# Substitutions in a minibinder against a DUF2190 family protein

The target is a bacterial protein of the DUF2190 family, or possibly one domain of it.

Target sequence: MKRELIQNVKAIPYTSGEAIDRAGFLSAVCAVKAAAAGNMKVAVTHADTSTGTFEAVPDACLFVGGGDEAKDLKAGDIANFDIDLVGCKQFVKLTVSGAAATVAEGATLGCSLVLGDPAQAPV

The site combines a largely nonpolar face of β-strands, a few acidic side chains and a short helix near the N-terminus. The binder is a helical miniprotein of 83 residues.

Starting design: SYRNKYLKFLRLAAKGPANLLGMSKKQMEKAMDNYIKEHRKDMEEMAREMAEDEDDDDPPTAEDLEEVMRRHMGQFIESFANQ

This is the structural model for those sequences.
């Protein structure tokens, strides 16, 4: 693995349902701090524009290694969702749901999104 | 495989900032230092695995992984601190 692939990691605070421009990155990890005990699930949609109509991403290889659900979480646990962006359009939305993702009205579910595996490597 | 090792690092990189949510900037900086210390051994192991399993003439070192961790968590803290 080239040292440069490690250098091109980008972490951002994320809000469930926010449209993210993934251009230039082939992999993502979404980390969610569980707000309550229970299960948590992530759904991915994509579009060609940030304000366009977002559609479901085809299922094949979308979630790598861990699937789209984390089970038996306790409040404060961190769940990771590994996402293969290769088949996605430029803009993606992650929607986090489930009992472990339920927050009080007006509160924000704690998420971070890390983009990596840049599409362009120096030659 | 290359992808599994890379995703292992990305998982660690995502988990750090997620633990900072809800903290003040001063708390975040302290928690970042603690997180890096806590996982230094993990990054050493990741670097060894990346160097062993691939015909790669420029694999990352443990120092490279730690520097990336500090940089992206520092950038994450800065994005919140200027709220």
């Amino acid at each position: 693995m080239k040292r440069e692939l490690i250098q091109n990691v980008k972490a951002i605070p994320y809000t469930s349902g926010e449209a993210i421009d993934r251009a230039g990155f082939l992999s993502a990890v979404c980390a969610v701090k569980a707000a309550a005990a229970g299960n948590m699930k992530v759904a991915v949609t994509h579009a060609d524009t940030s304000t366009g109509t977002f559609e479901a991403v085809p299922d094949a290889c979308l979630f790598v290694g861990g699937g789209d659900e984390a089970k038996d979480l306790k409040a404060g646990d961190i769940a990771n969702f590994d996402i293969d962006l290769v088949g996605c359009k430029q803009f993606v939305k992650l929607t986090v749901s489930g009992a472990a993702a339920t927050v009080a009205e007006g509160a924000t579910l704690g998420c971070s999104l890390v983009l990596g595996d840049p599409a362009q490597a120096p030659v | 495989s290359y992808r599994n090792k890379y995703l292992k690092f990305l998982r660690l990189a995502a988990k750090g900032p997620a633990n900072l949510l809800g903290m003040s900037k001063k708390q975040m900086e302290k928690a970042m230092d603690n997180y890096i210390k806590e996982h230094r051994k993990d990054m050493e192991e990741m670097a060894r695995e990346m160097a062993e399993d691939e015909d790669d003439d420029d694999p990352p070192t443990a120092e490279d992984l730690e520097e990336v961790m500090r940089r992206h968590m520092g950038q994450f803290i800065e994005s919140f601190a200027n709220q």

Binder helix 1 lies across the target's Val29, Ile78 and Val114 and reaches its Asp82, Asp84 and Asp117. A binder loop and helix 3 meet target Arg3 and Ile6, and helix 3 continues to target Pro13.

All structures and effects here are a structural model's predictions, plausible but untested by experiment. Each mutant is made from, and compared with, the best design so far, called the incumbent.

## Pro59→Trp + Asp64→Gln

In the binder's loop, Pro59 grazes target Arg3, while Asp64 in helix 3 forms a salt bridge with it. The pair of substitutions is predicted to be neutral and is not kept. Trp59 finds no lasting partner, and Gln64 touches the arginine without pairing charges. New contacts elsewhere, including a hydrogen bond from binder His72 to target Val9, may offset the loss.

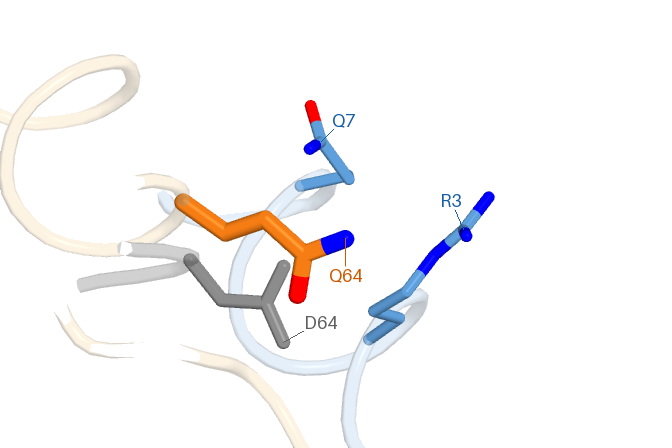
Asp64→Gln beside target Arg3 and Gln7, with the old side chain gray, the new one orange and target residues blue. In every panel, a dashed line is a polar contact in that particular model; the text follows the consensus of the predictions, so the two can differ.

## Tyr6→Phe + Met50→Leu

Binder Tyr6, in helix 1, touches target Leu5, Ile6, Gly116 and Asp117, hydrogen-bonding to the backbones of Leu5 and Asp117. Binder Met50, in helix 2, also touches Ile6. Predicted affinity hardly changes, so the incumbent stays. Phe6 keeps much of the nonpolar contact, while Leu50 has no steady partner. The tyrosine's hydrogen bonds appear dispensable.

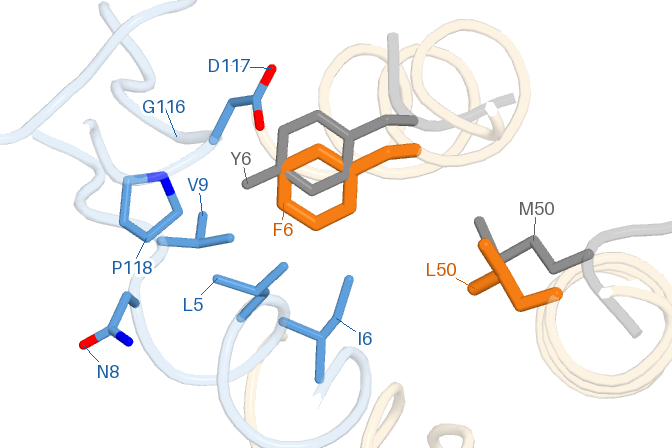
Tyr6→Phe + Met50→Leu, with target residues including Leu5, Ile6, Val9 and Asp117.

## Leu65→Pro

Leu65 in binder helix 3 rests against target Ile6. The mutant scores level with the incumbent and is set aside. Proline preserves that contact, although binder Asp58 lets go of target Arg3. Proline often disrupts helices, but the model tolerates it here.

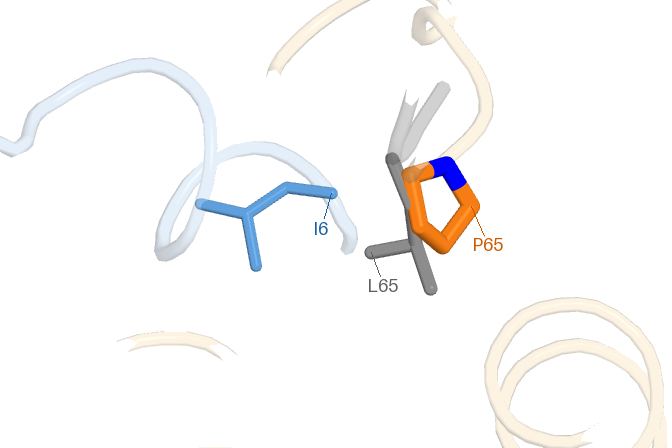
Leu65→Pro beside target Ile6.

## Tyr6→Val

A small, branched side chain replaces the binder ring that spans target Leu5, Ile6, Gly116 and Asp117. The modelled interaction is about as strong as before, and the starting design remains. Val6 reaches only target Ile6, again suggesting that tyrosine's wider contacts bring little net benefit.

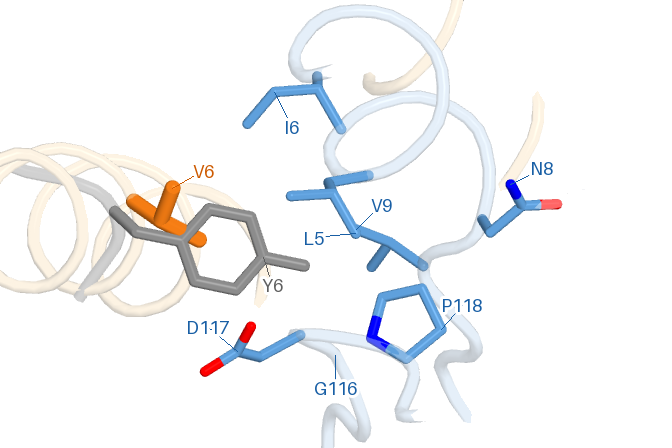
Tyr6→Val, with target residues including Leu5, Ile6, Gly116 and Asp117.

## Tyr6→Leu

The same binder tyrosine, with its hydrogen bonds to the target backbone, now becomes leucine. Predicted affinity is much higher, and this mutant becomes the incumbent. Leu6 contacts target Met1 and Asp117, and binder Met50 gains a backbone-to-backbone hydrogen bond with Met1. Since neither valine nor the phenylalanine-containing mutant brings a gain, removing the hydroxyl seems insufficient. Leucine's particular shape may let the target's N-terminus settle against the binder.

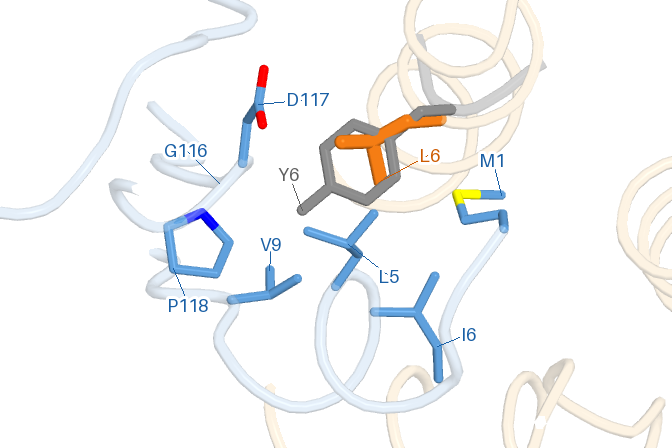
Tyr6→Leu, with target residues including Met1, Leu5, Ile6 and Asp117.

## Asp56→Arg + Asp64→Gly

Asp56 in the binder's loop hydrogen-bonds to the backbones of target Met1 and Lys2, and binder Asp64 pairs with target Arg3. Together the substitutions are expected to hurt, so both aspartates stay. Arg56 makes no stable contact, Gly64 only brushes target Ile6, and binder Met50 loses its bond to Met1. The target's positively charged N-terminal segment probably prefers acidic neighbours, though glycine may also loosen helix 3.

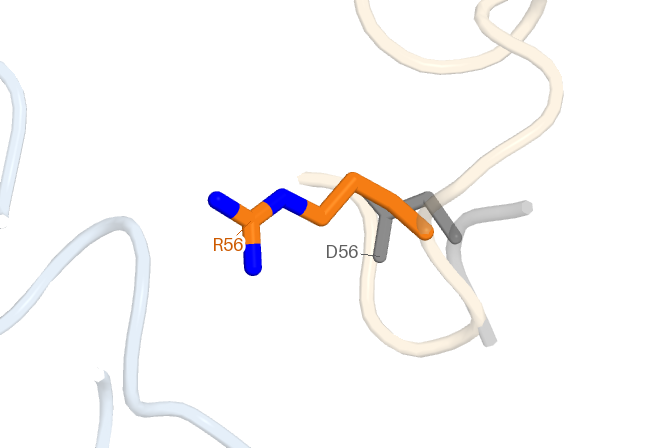
Asp56→Arg, with the old binder laid onto the new pose and no target residue near enough to draw.

## Leu10→Phe

From binder helix 1, Leu10 sits against target Val9, Val29 and Gly116. The mutant scores below the incumbent and is dropped. Phe10 additionally reaches target Ser27, Val114 and Asp117, but the hydrogen bonds from binder Tyr2 to Asp117 and from binder Met50 to target Met1 disappear. The larger ring may displace its neighbours, so touching more of the target need not mean fitting it better.

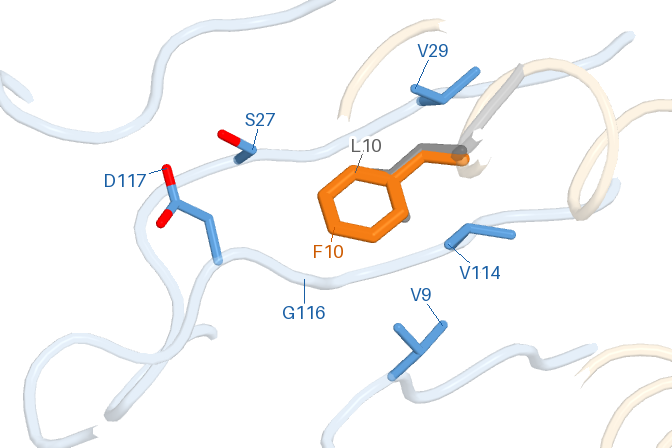
Leu10→Phe among target Val9, Ser27, Val29, Val114, Gly116 and Asp117.

## Asn19→Tyr + Phe76→Tyr

Binder Asn19, in helix 1, touches target Ile78, and binder Phe76, in helix 3, lies on target Ile12 and Pro13. This combination is predicted to be neutral and is not carried forward. Tyr76 hydrogen-bonds to the backbone of target Cys111 but leaves Ile12, while Tyr19 makes only glancing contacts. Gains and losses may cancel.

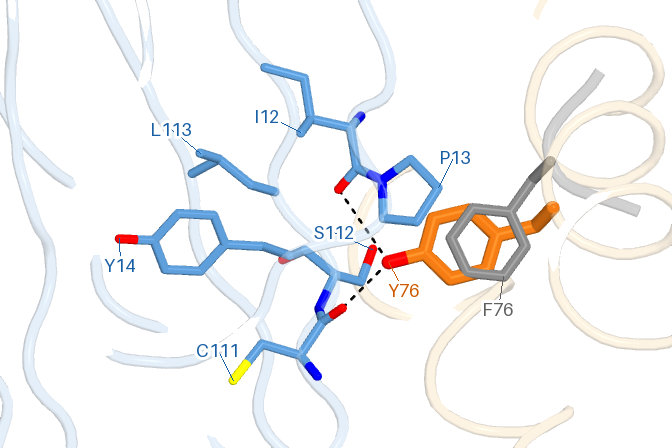
Phe76→Tyr, with target residues including Ile12, Pro13, Cys111 and Ser112.

## Lys15→Phe + Ser79→Val

Lys15 in binder helix 1 leans on target Ile78, and Ser79 in helix 3 skims target Pro13. Predicted affinity is essentially unchanged, leaving the incumbent in place. Phe15 and Val79 lie against those same partners, so extra hydrophobicity here seems to offer little.

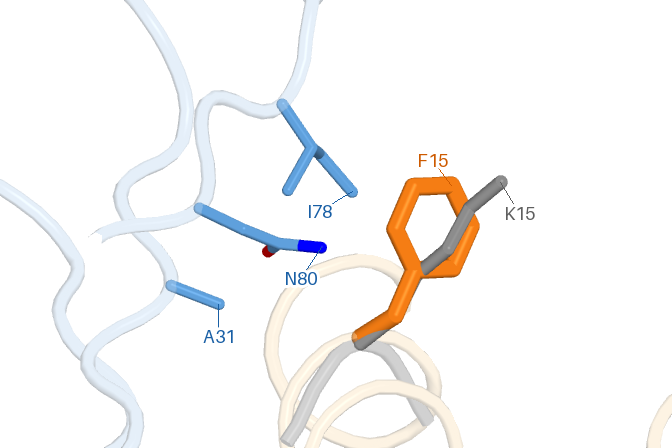
Lys15→Phe near target Ala31, Ile78 and Asn80.

## Phe80→Leu

Near the end of binder helix 3, Phe80 contacts target Pro13. The substitution is expected neither to help nor to hurt, and the incumbent stands. Leu80 keeps the contact, which apparently does not require an aromatic ring.

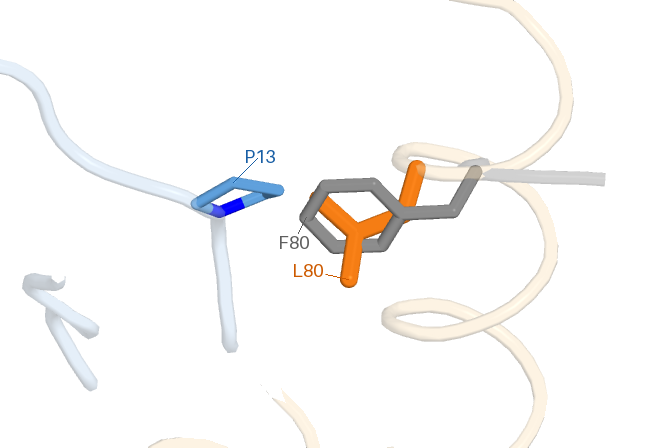
Phe80→Leu beside target Pro13.

## Ser79→Ile

Binder Ser79, only marginally in contact with target Pro13, now changes alone. The mutant scores about the same, so serine stays. Ile79 settles against the proline, as valine does, suggesting that fuller contact at this edge matters little.

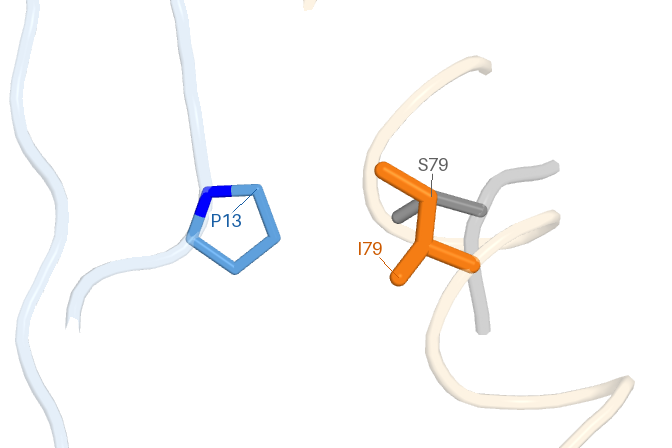
Ser79→Ile beside target Pro13.

## Pro17→Leu

Pro17, late in binder helix 1, scarcely reaches target Ser112. The modelled interaction gets much stronger, and Leu17 joins Leu6 in the incumbent. The leucine fits against target Ala11 and Ser112. Elsewhere, binder His72 gains contact with target Val9, while binder Arg71 loses its bond to the backbone of target Gln7. Leucine probably fills space that proline leaves open, and restoring a backbone NH may also steady the helix.

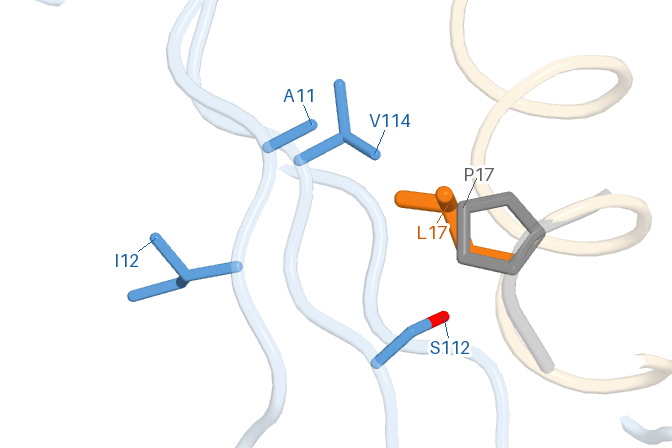
Pro17→Leu among target Ala11, Ile12, Ser112 and Val114.

## Ala13→Leu + Asn19→Met

In binder helix 1, Ala13 lightly brushes target Val114 and Asn19 touches target Ile78. The pair is predicted to be beneficial, and both substitutions are kept. Leu13 now presses against Val114, while the backbone of Met19 hydrogen-bonds to target Lys33. Better burial of the valine is a plausible reason, but neither substitution is tested alone.

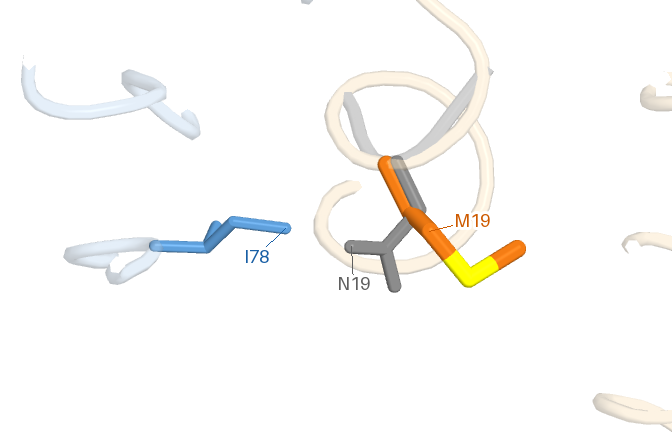
Asn19→Met beside target Ile78.

## Arg3→Ser + Ala18→Ile

The binder's own Arg3, early in helix 1, forms salt bridges with target Asp84 and Asp117 and hydrogen bonds with target Ser27 and the Leu26 backbone. Binder Ala18 nestles against target Ala31 and Ile78. Predicted affinity is far lower, and the mutant is discarded. Ser3 loses the polar network, and neighbouring Tyr2 releases target Leu5 and Asp117. Ile18 adds contacts with target Val32, Lys33 and Gly110. The missing arginine is a likely cause, although crowding by isoleucine cannot be excluded.

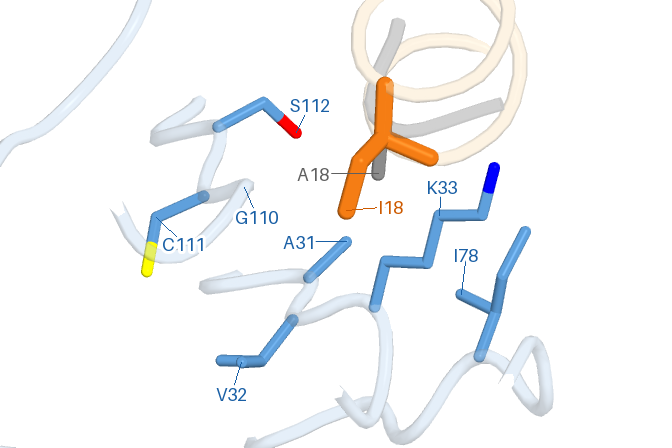
Ala18→Ile, with target residues including Ala31, Val32, Lys33, Ile78 and Gly110.

## Leu10→Arg + Phe80→Leu

In this incumbent, binder Leu10 touches target Val9 and Val114, while binder Phe80 only grazes target Pro13. The combination is predicted to be deleterious and is not kept. Arg10 bonds to target Ser27 and Asp117, but binder Tyr2 loses Asp117 and binder Arg3 loses its bond to target Leu26. Leu80 rests on Pro13. Because Phe80→Leu alone is neutral in an earlier incumbent, suspicion falls on Arg10, which, like phenylalanine there, may disturb the adjacent polar contacts.

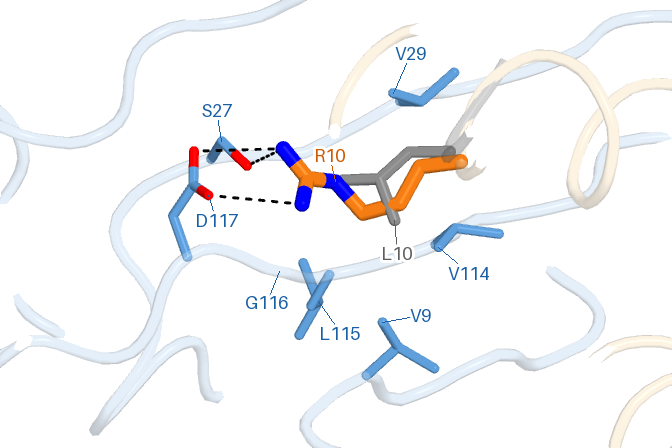
Leu10→Arg, with target residues including Val9, Ser27, Val114 and Asp117.

## Asp58→Asn + Phe80→Leu

Asp58 in the binder's loop holds target Arg3 through a salt bridge and a backbone hydrogen bond, and binder Phe80 again just skirts target Pro13. This mutant scores above the incumbent and replaces it. Asn58 hydrogen-bonds to the arginine without the salt bridge, and Leu80 makes fuller contact with Pro13. Leucine's earlier neutrality hints at a role for Asn58, but the background differs, and the contacts do not clearly explain the gain.

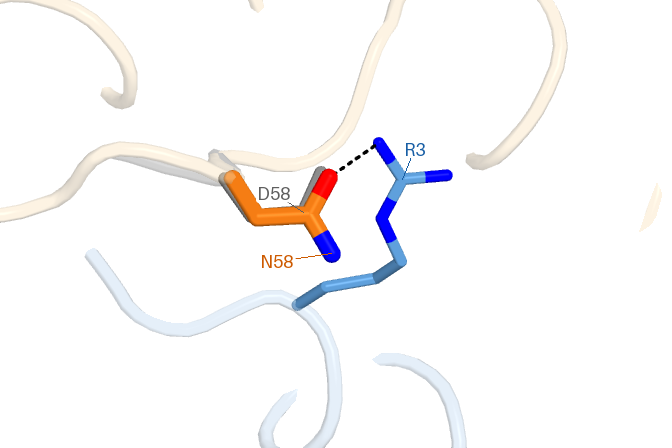
Asp58→Asn beside target Arg3.

## The final design

The best design carries Tyr6→Leu + Ala13→Leu + Pro17→Leu + Asn19→Met + Asp58→Asn + Phe80→Leu. Its predicted affinity is far higher than the starting design's, and its interface is modelled with confidence.

Final sequence: SYRNKLLKFLRLLAKGLAMLLGMSKKQMEKAMDNYIKEHRKDMEEMAREMAEDEDDDNPPTAEDLEEVMRRHMGQFIESLANQ

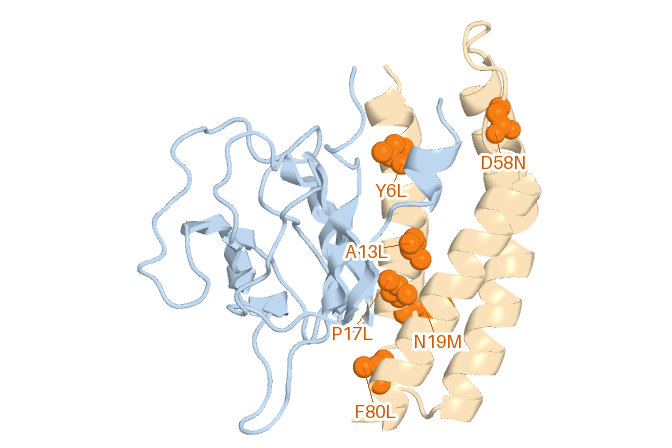
The final complex, with the target pale blue, the binder pale orange and side chains that differ from the start as orange spheres.

## What this target wants from a binder

The predictions favor an aliphatic face on binder helix 1. Leucine at positions 6 and 17 has the clearest support, and Leu13 is favored together with Met19. Position 10 does better with leucine than with a larger aromatic or charged side chain.

Around this face, the model favors complementary polar groups: binder Arg3 and Arg11 against the target's aspartates, binder Tyr2 bonded to target Asp117, and binder Asp56, Asn58 and Asp64 along the target's N-terminal segment. Not every salt bridge appears necessary, since amides are accepted at 58 and 64. Binder helix 3 supplies nonpolar cover for target Ile6 and Pro13 and tolerates several alternatives at 65, 76, 79 and 80.

The predictions argue against enlarging binder position 10, removing binder Arg3 while enlarging Ala18, and replacing the acids at 56 and 64 with arginine and glycine. A side chain that gains contacts while its neighbours lose theirs can leave the modelled interaction weaker.